The target is a TonB C-terminal domain-containing protein from Chromobacteriaceae.

Target sequence: MRKTKWLAGLLAAGMAAGAVAAGCSHQEAPDYPLKALRDEVGGVVKVMFQTRADGTVAGIQSADWRQIPPQYRSGFRYEINKALREYRCTPGASLTQEFAFRMEEE

Starting nanobody, numbered sequentially along the chain: QLQLVESGGGLVQAGGSMRLSCAASGTISNYLFGWHRQAPGKQRELVAKILAGVTRYDDSVKGRFTISRDNTKNTVYLQMNSLKVEDTAVYYCAARLAAFNTDTYWGQGTQVTVSS

Folding the sequences together gives this model.
């Protein structure tokens, strides 16, 4: 899977990233956890994370879970952590990212 | 920005088979794909969806339709068997990133007409 690099722009094209965390020049969409997918479990999670001096993510500091039952949260956390390893962000910052896991909706 | 192009539609007799293709302009591995259809005078309805090898079907097509994907060709397929006149509709391919709150991308649609 190729990483997408973003060029700065004021145009409607910026909407393509949709859920880009403030201060990140690169981000990766997490995979949908397989158990949750099969059970049709979804919802929203807002994570807080810190970045290292090189702009990489040091890990999730906290998470605010919405609509995702506790028994599924470890799977979502795992996939989110995996995606965050690919993030490149403002060094030495505390940032937030909202993930919206949806199986439907237009 | 992902672009989707459907192909494979046309006229077919009841009981026949047809395969639709949805070619995507980029890598599709993280996308939820769906086939939807809209018959004249009706609301658009989900027919089948696929994400990471997990598939779901509307009850009206179970056992007759199969959704599949080929990540190396960035293409999603809908195999339609035992077609009925009631399957007549414009079929749309739709895709969105499963974990981000982004807009759904839609193709332009392909007409499937099932004659008796």
């Amino acid at each position: 899977m190729r990483k997408t690099k973003w060029l700065a722009g004021l145009l409607a094209a910026g909407m393509a990233a949709g859920a880009v965390a403030a201060g990140c020049s690169h981000q990766e969409a997490p995979d949908y956890p397989l158990k949750a997918l099969r059970d049709e479990v979804g919802g929203v999670v807002k994570v807080m994370f810190q970045t290292r001096a090189d702009g990489t993510v040091a890990g999730i500091q906290s998470a605010d879970w919405r609509q995702i039952p506790p028994q599924y949260r470890s799977g979502f956390r795992y996939e989110i952590n995996k995606a965050l390893r690919e993030y490149r962000c403002t060094p030495g910052a505390s940032l937030t990212q909202e993930f919206a896991f949806r199986m439907e909706e237009e | 920005q992902l672009q989707l192009v459907e192909s494979g539609g046309g006229l077919v007799q009841a009981g026949g088979s047809m395969r639709l293709s949805c070619a995507a302009s980029g890598t599709i591995s993280n996308y939820l794909f769906g086939w939807h259809r809209q018959a004249p005078g009706k609301q658009r309805e989900l027919v089948a969806k696929i994400l990471a090898g997990v598939t779901r079907y509307d009850d009206s097509v179970k056992g007759r339709f199969t959704i599949s994907r080929d990540n190396t060709k960035n293409t999603v397929y809908l195999q339609m068997n035992s077609l009925k006149v009631e399957d007549t509709a414009v079929y749309y391919c739709a895709a969105r990133l499963a974990a981000f709150n982004t807009d759904t991308y839609w193709g332009q649609g392909t007409q499937v007409t099932v004659s008796s």

Every structure and every change in binding described here comes from computational prediction, not from measurement.

What happens when the binder's CDR3 takes A99M and F100V? Binder A99 rests against target P30 and F101 and shares a backbone hydrogen bond with target A100, while binder F100 touches target A19, E28, A29, P30 and F99.

The variant is expected to be a much weaker binder, so the starting design remains the reference, the best design so far. No reliable pose emerges. Methionine may crowd a tight site and valine may underfill a broad one, but their effects cannot be separated.

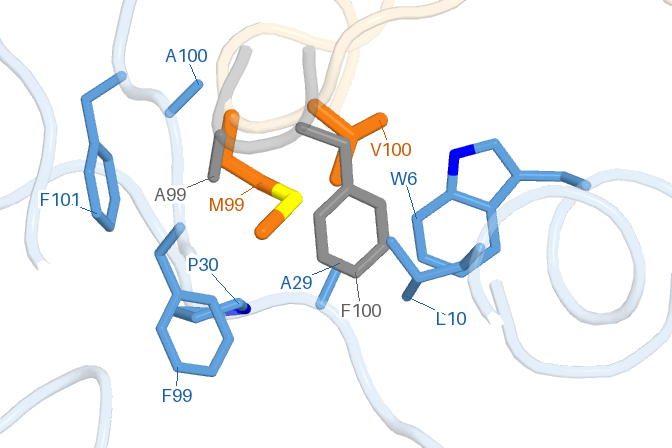
A99M and F100V near target P30, F99 and F101, with old side chains gray, new ones orange and target residues blue. These views use one predicted model apiece and draw its polar contacts as dashes; only those that persist from model to model count as bonds in the text.

How do R56K and R96K affect binding? Binder R56, in CDR2, forms a salt bridge with target E40, and binder R96, in CDR3, lies against target R102 despite their like charges.

The pair is predicted to weaken binding and is not kept. The new contacts are uncertain. Both substitutions preserve charge, so arginine's reach or its flat guanidinium group probably matters at one or both positions.

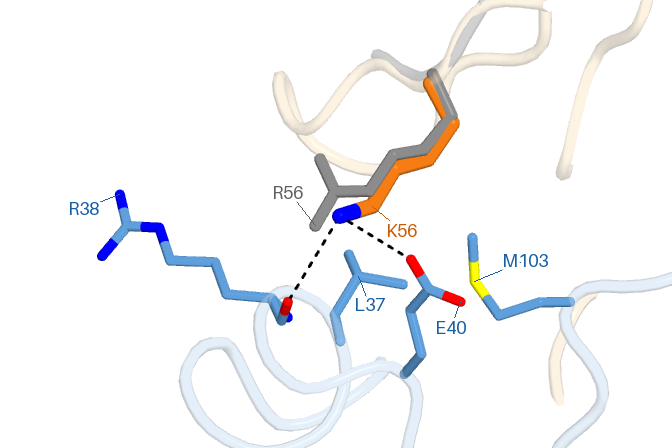
R56K beside target L37, R38 and E40.

What follows from V54I with A99F? Binder V54, in CDR2, touches target L37, and binder A99 sits against target P30 and F101.

Predicted binding is far weaker, and the reference stands. The variant cannot be placed with confidence. An aromatic ring may be too large where the two backbones meet, although V54I could also contribute.

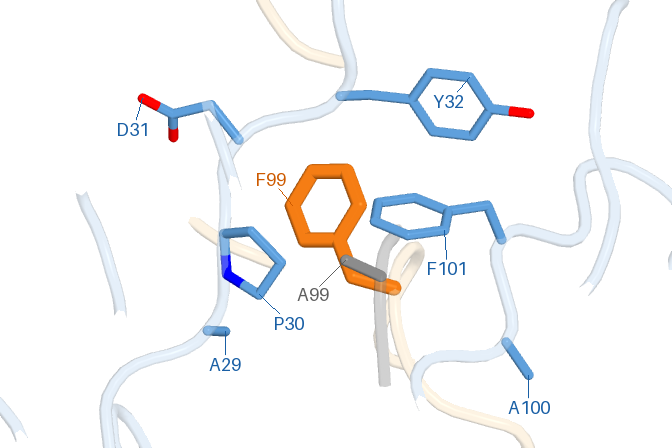
A99F among target P30, Y32, A100 and F101.

What does R96D do on its own? It puts a negative charge where the binder's arginine lies alongside the positive target R102.

This substitution is predicted to weaken binding greatly and is dropped. There is no dependable pose to inspect, but the long arginine's packing seems to outweigh any repulsion. Aspartate may also be unwelcome near the acidic target E104 and E105.

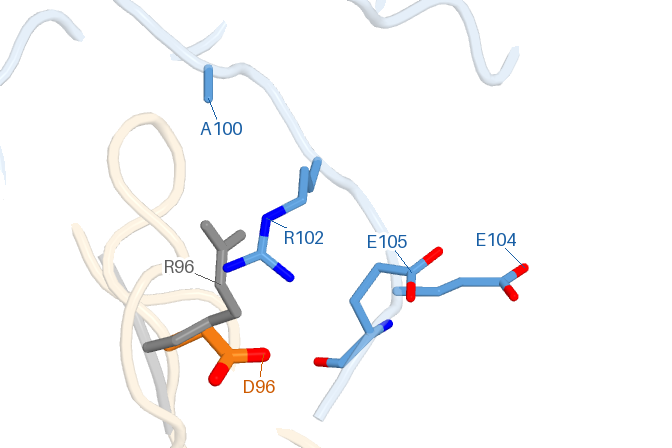
R96D overlaid on the reference pose, near target R102, E104 and E105.

How does the binder fare with L51G, R56K and A98V? In CDR2, L51 contacts target Y32 and L37, and R56 pairs with target E40. In CDR3, A98 makes a backbone-to-backbone hydrogen bond with target R102.

It is expected to be a far weaker binder, and none of the three is retained. Its placement is unresolved. Glycine removes a hydrophobic side chain and branched valine could disturb the backbone pairing, but no single substitution can be blamed.

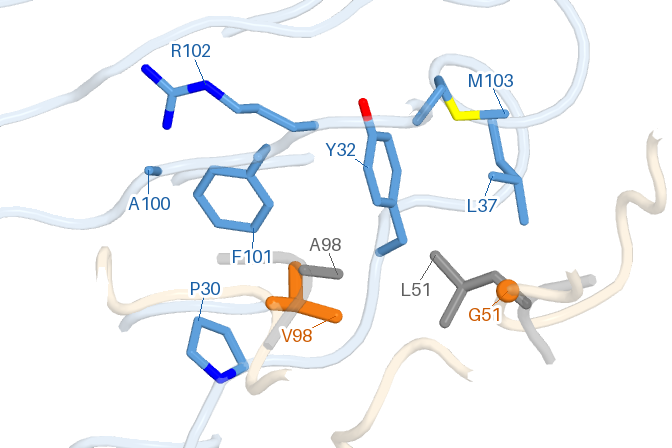
A98V and L51G with target Y32, L37 and R102.

What is the effect of N30G in CDR1? The binder's asparagine donates a hydrogen bond to the backbone of target A29.

N30G is predicted to strengthen binding, and this design becomes the reference. Binder G30 has no lasting contact with the target. Elsewhere, binder L32 gains contact with target E104 and binder T104 with target E105, while binder F100 loses target P30. Glycine may let the loops settle differently, at a gain worth more than one hydrogen bond.

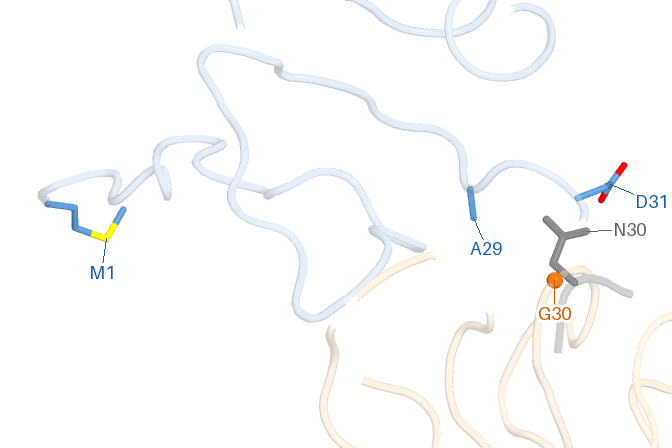
N30G near target A29 and D31.

What comes of a step combining A52Y, L97F and Y105F? Binder A52, in CDR2, only grazes target L34 and L37. In CDR3, L97 brushes target A16 and A29, and Y105 has no consistent partner.

The combination is predicted to weaken binding sharply and is set aside. No trustworthy pose shows why, though a lightly touching position need not have room for an aromatic ring.

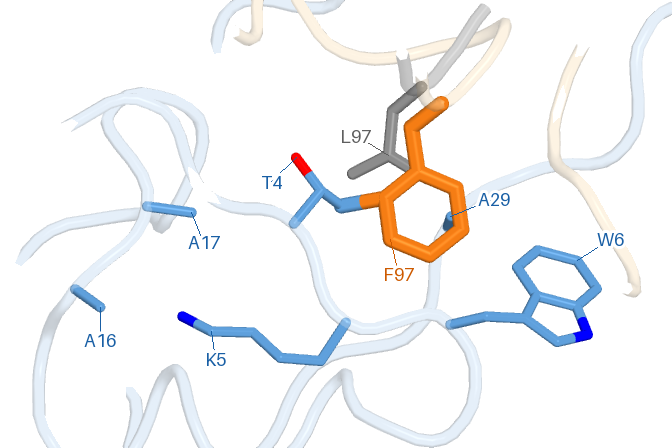
L97F near target W6, A16 and A29.

How does F100K change things? In the reference, this binder ring lies against target A19, E28, A29 and F99.

The lysine variant is expected to be a much weaker binder, so phenylalanine stays. Although the new contacts cannot be assigned, this lone substitution suggests that the site favors a broad nonpolar surface over a flexible charged chain, even with target E28 nearby.

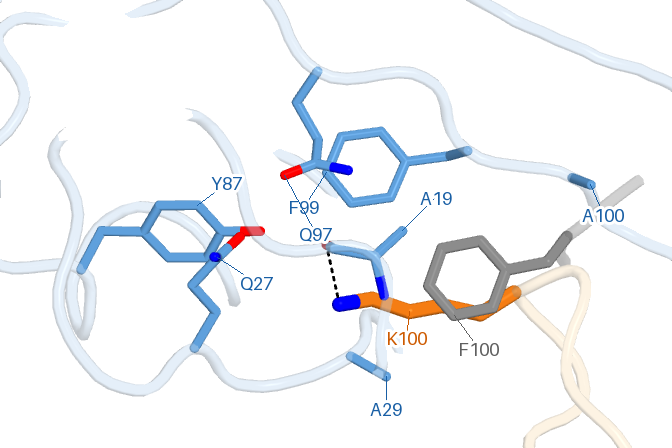
F100K among target A19, A29 and F99.

What about A52I, A99V and F100R together? Binder A52 skims target L34 and L37, binder A99 meets target P30, A100 and F101, and binder F100 covers the patch around target A29 and F99.

Binding is predicted to weaken greatly, leaving the reference unchanged. No clear pose is found. Arginine plausibly shares lysine's drawback at position 100, though the two branched side chains may add to the loss.

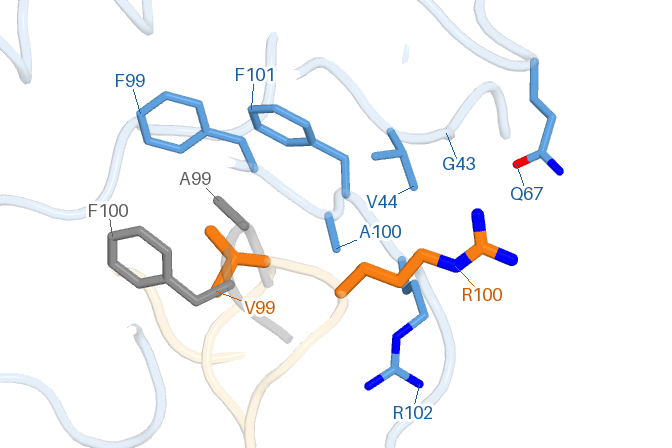
F100R and A99V overlaid on the reference pose, by target F99, A100 and F101.

Where do L32I, V54L and F100S lead? Binder L32, in CDR1, lies along target M103, E104 and E105, binder V54 meets target L37, and binder F100 contacts target A19, E28, A29 and F99.

They give what is expected to be a far weaker binder, which is discarded. Its geometry is uncertain. Losing the ring is again a likely cause, since serine is small and polar, but this step does not isolate it.

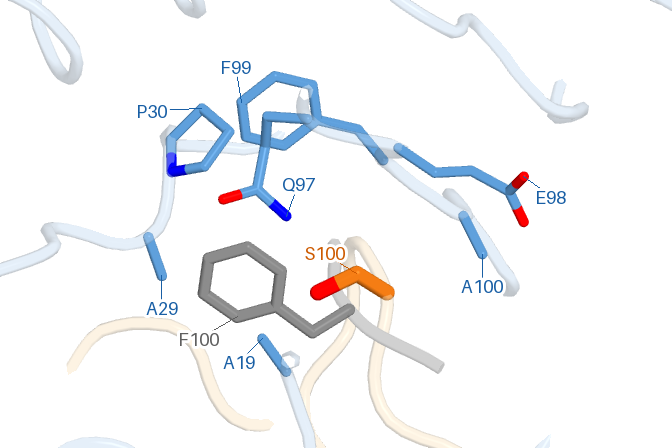
F100S overlaid on the reference pose, near target A19, A29 and F99.

What if L32I is paired with A99L? Binder L32 touches target M103 through E105, and binder A99 tucks against target P30 and F101.

This pair is predicted to weaken binding severely, and the reference holds. There is no credible pose. Crowding at position 99 would fit the earlier steps, yet moving the side-chain branch at position 32 could also be costly.

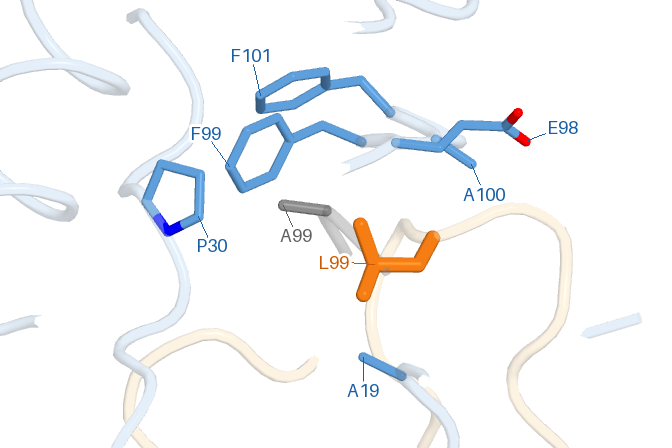
A99L overlaid on the reference pose, beside target P30, A100 and F101.

What does G34K bring to CDR1? The binder's glycine uses its backbone to hydrogen-bond with target E105.

The result is expected to be a weaker binder and is not carried forward. Binder K34 forms a salt bridge with target E105, but binder L32 loses its packing against target E104 and E105, and binder R96 loses its own against target E105. The lysine seems to gain its ion pair by displacing this stretch of the target.

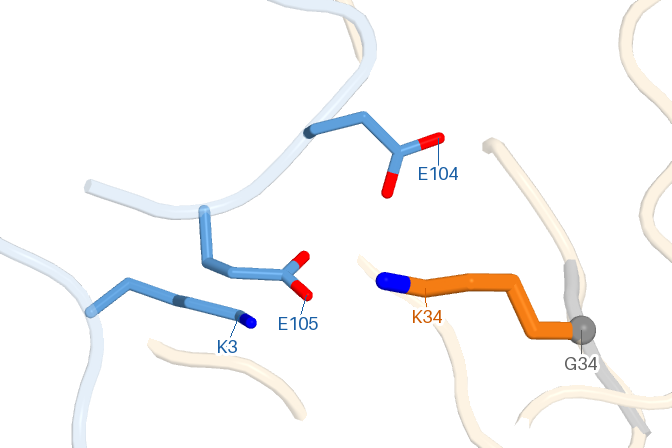
G34K near target E104 and E105, with the earlier binder overlaid on the variant's pose.

How do G53I and T104P play out? Binder G53, in CDR2, has no regular target contact, while binder T104, in CDR3, touches target E105 and hydrogen-bonds to its backbone.

Together they are predicted to strengthen binding, and both join N30G in the reference. Binder I53 reaches target L34, and binder P104 still rests on target E105 without the hydrogen bond. Binder R96 gains a hydrogen bond to the backbone of target R102, while binder G34 loses its bond to target E105. Added hydrophobic contact, a stiffer CDR3 or both could explain the gain.

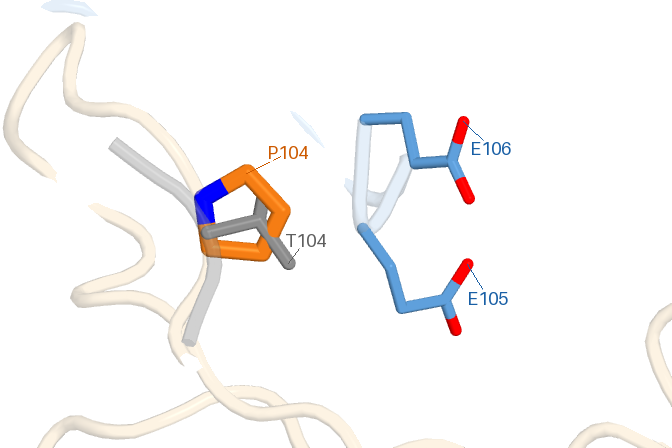
T104P beside target E105 and E106.

What results from V54L, R56K and A99S? Binder V54 touches target L37, and binder R56 bonds to target E40 and the backbone of target R38. Binder A99 contacts target P30 and F101 and pairs with the backbone of target A100.

This variant is expected to be a stronger binder and becomes the reference. Binder L54 stays on target L37, and binder K56 keeps the salt bridge but not the bond to target R38. Binder S99 retains alanine's contacts and adds a hydrogen bond to the backbone of target P30, while binder K49 gains a salt bridge with target E105. These modest changes may refine the fit, but this step alone credits none individually.

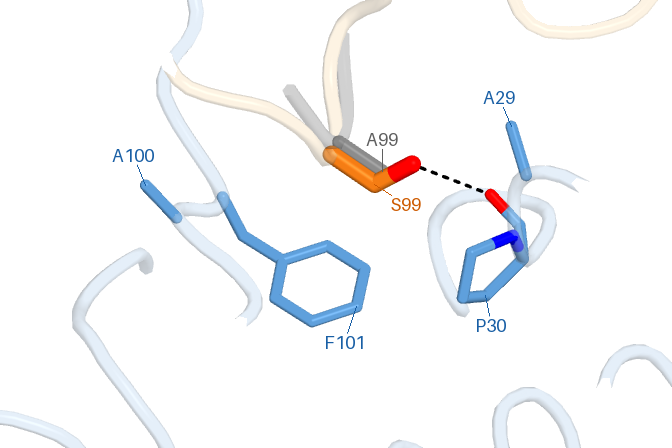
A99S with target P30, A100 and F101.

What does reversing one of them, with S99A, reveal? Binder S99 touches target P30 and F101 and hydrogen-bonds to the backbones of target P30 and A100.

Predicted binding is essentially unchanged, and the reference keeps serine. Alanine loses only the hydrogen bond to target P30, so that bond appears to add little. The previous gain more likely comes from V54L, R56K or both, which also makes R96K the likelier cause of the loss in the second step.

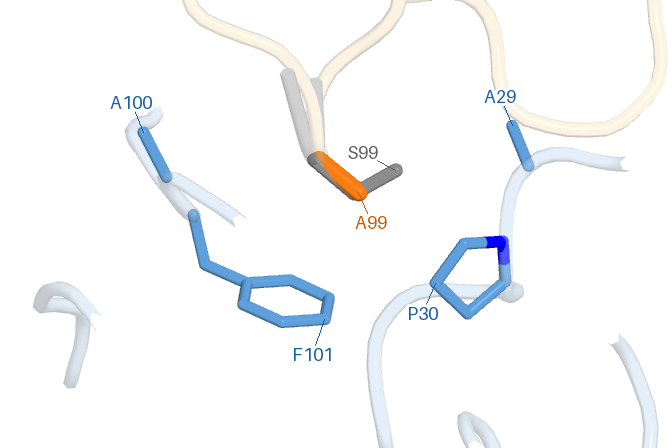
S99A with target P30, A100 and F101.

How does the binder respond to Y31G and S99V? Its Y31, in CDR1, makes no sustained target contact, whereas its S99 lies close against target P30, A100 and F101.

The two are predicted to weaken binding greatly and are not adopted. The pose is indeterminate. Valine may be too bulky at position 99, although losing the tyrosine could also unsettle CDR1.

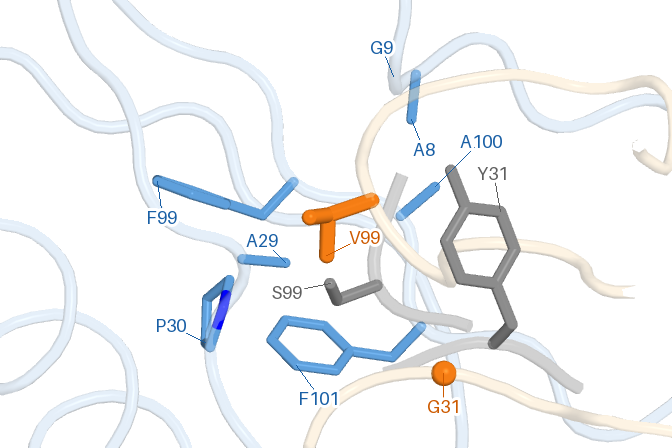
S99V and Y31G with target A29, P30 and F101.

The best design overall carries N30G, G53I, V54L, R56K, A99S and T104P. It is expected to be a much stronger binder than the starting nanobody, and its interface is modelled with moderate confidence.

Final sequence: QLQLVESGGGLVQAGGSMRLSCAASGTISGYLFGWHRQAPGKQRELVAKILAILTKYDDSVKGRFTISRDNTKNTVYLQMNSLKVEDTAVYYCAARLASFNTDPYWGQGTQVTVSS

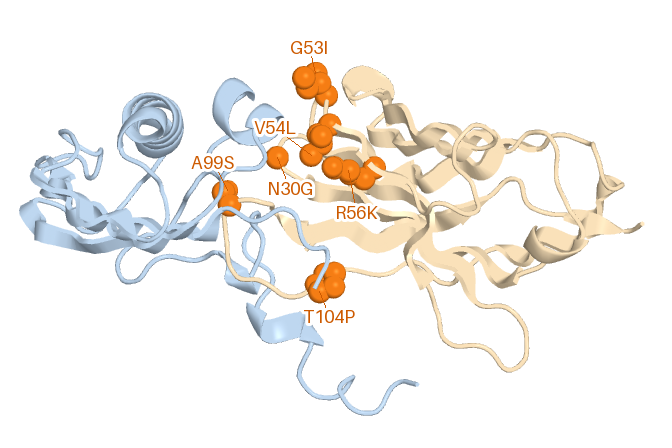
The final complex, with the target pale blue, the binder pale orange and side chains that differ from the start as orange spheres.

The predictions favor a binder whose CDR3 residues 98 and 99 pair backbone to backbone with target R102 and A100. Binder position 99 suits alanine or serine; every larger residue tried there accompanies a large predicted loss, though always alongside other substitutions. Binder position 100 favors phenylalanine against target E28, A29 and F99, and position 96 favors arginine despite the neighboring target R102.

Around this core, the favored design sets binder L51 against target Y32 and L37, binder L54 against target L37, and positive side chains at binder 49 and 56 opposite target E105 and E40. Binder L32 lines target M103 through E105. Glycine is preferred at binder 30 and 34, and binder I53 and P104 are favored as a pair. The predictions argue against bulk at binder 99, loss of the ring at 100, an acid at 96, and a lysine at 34 that trades existing packing for a salt bridge.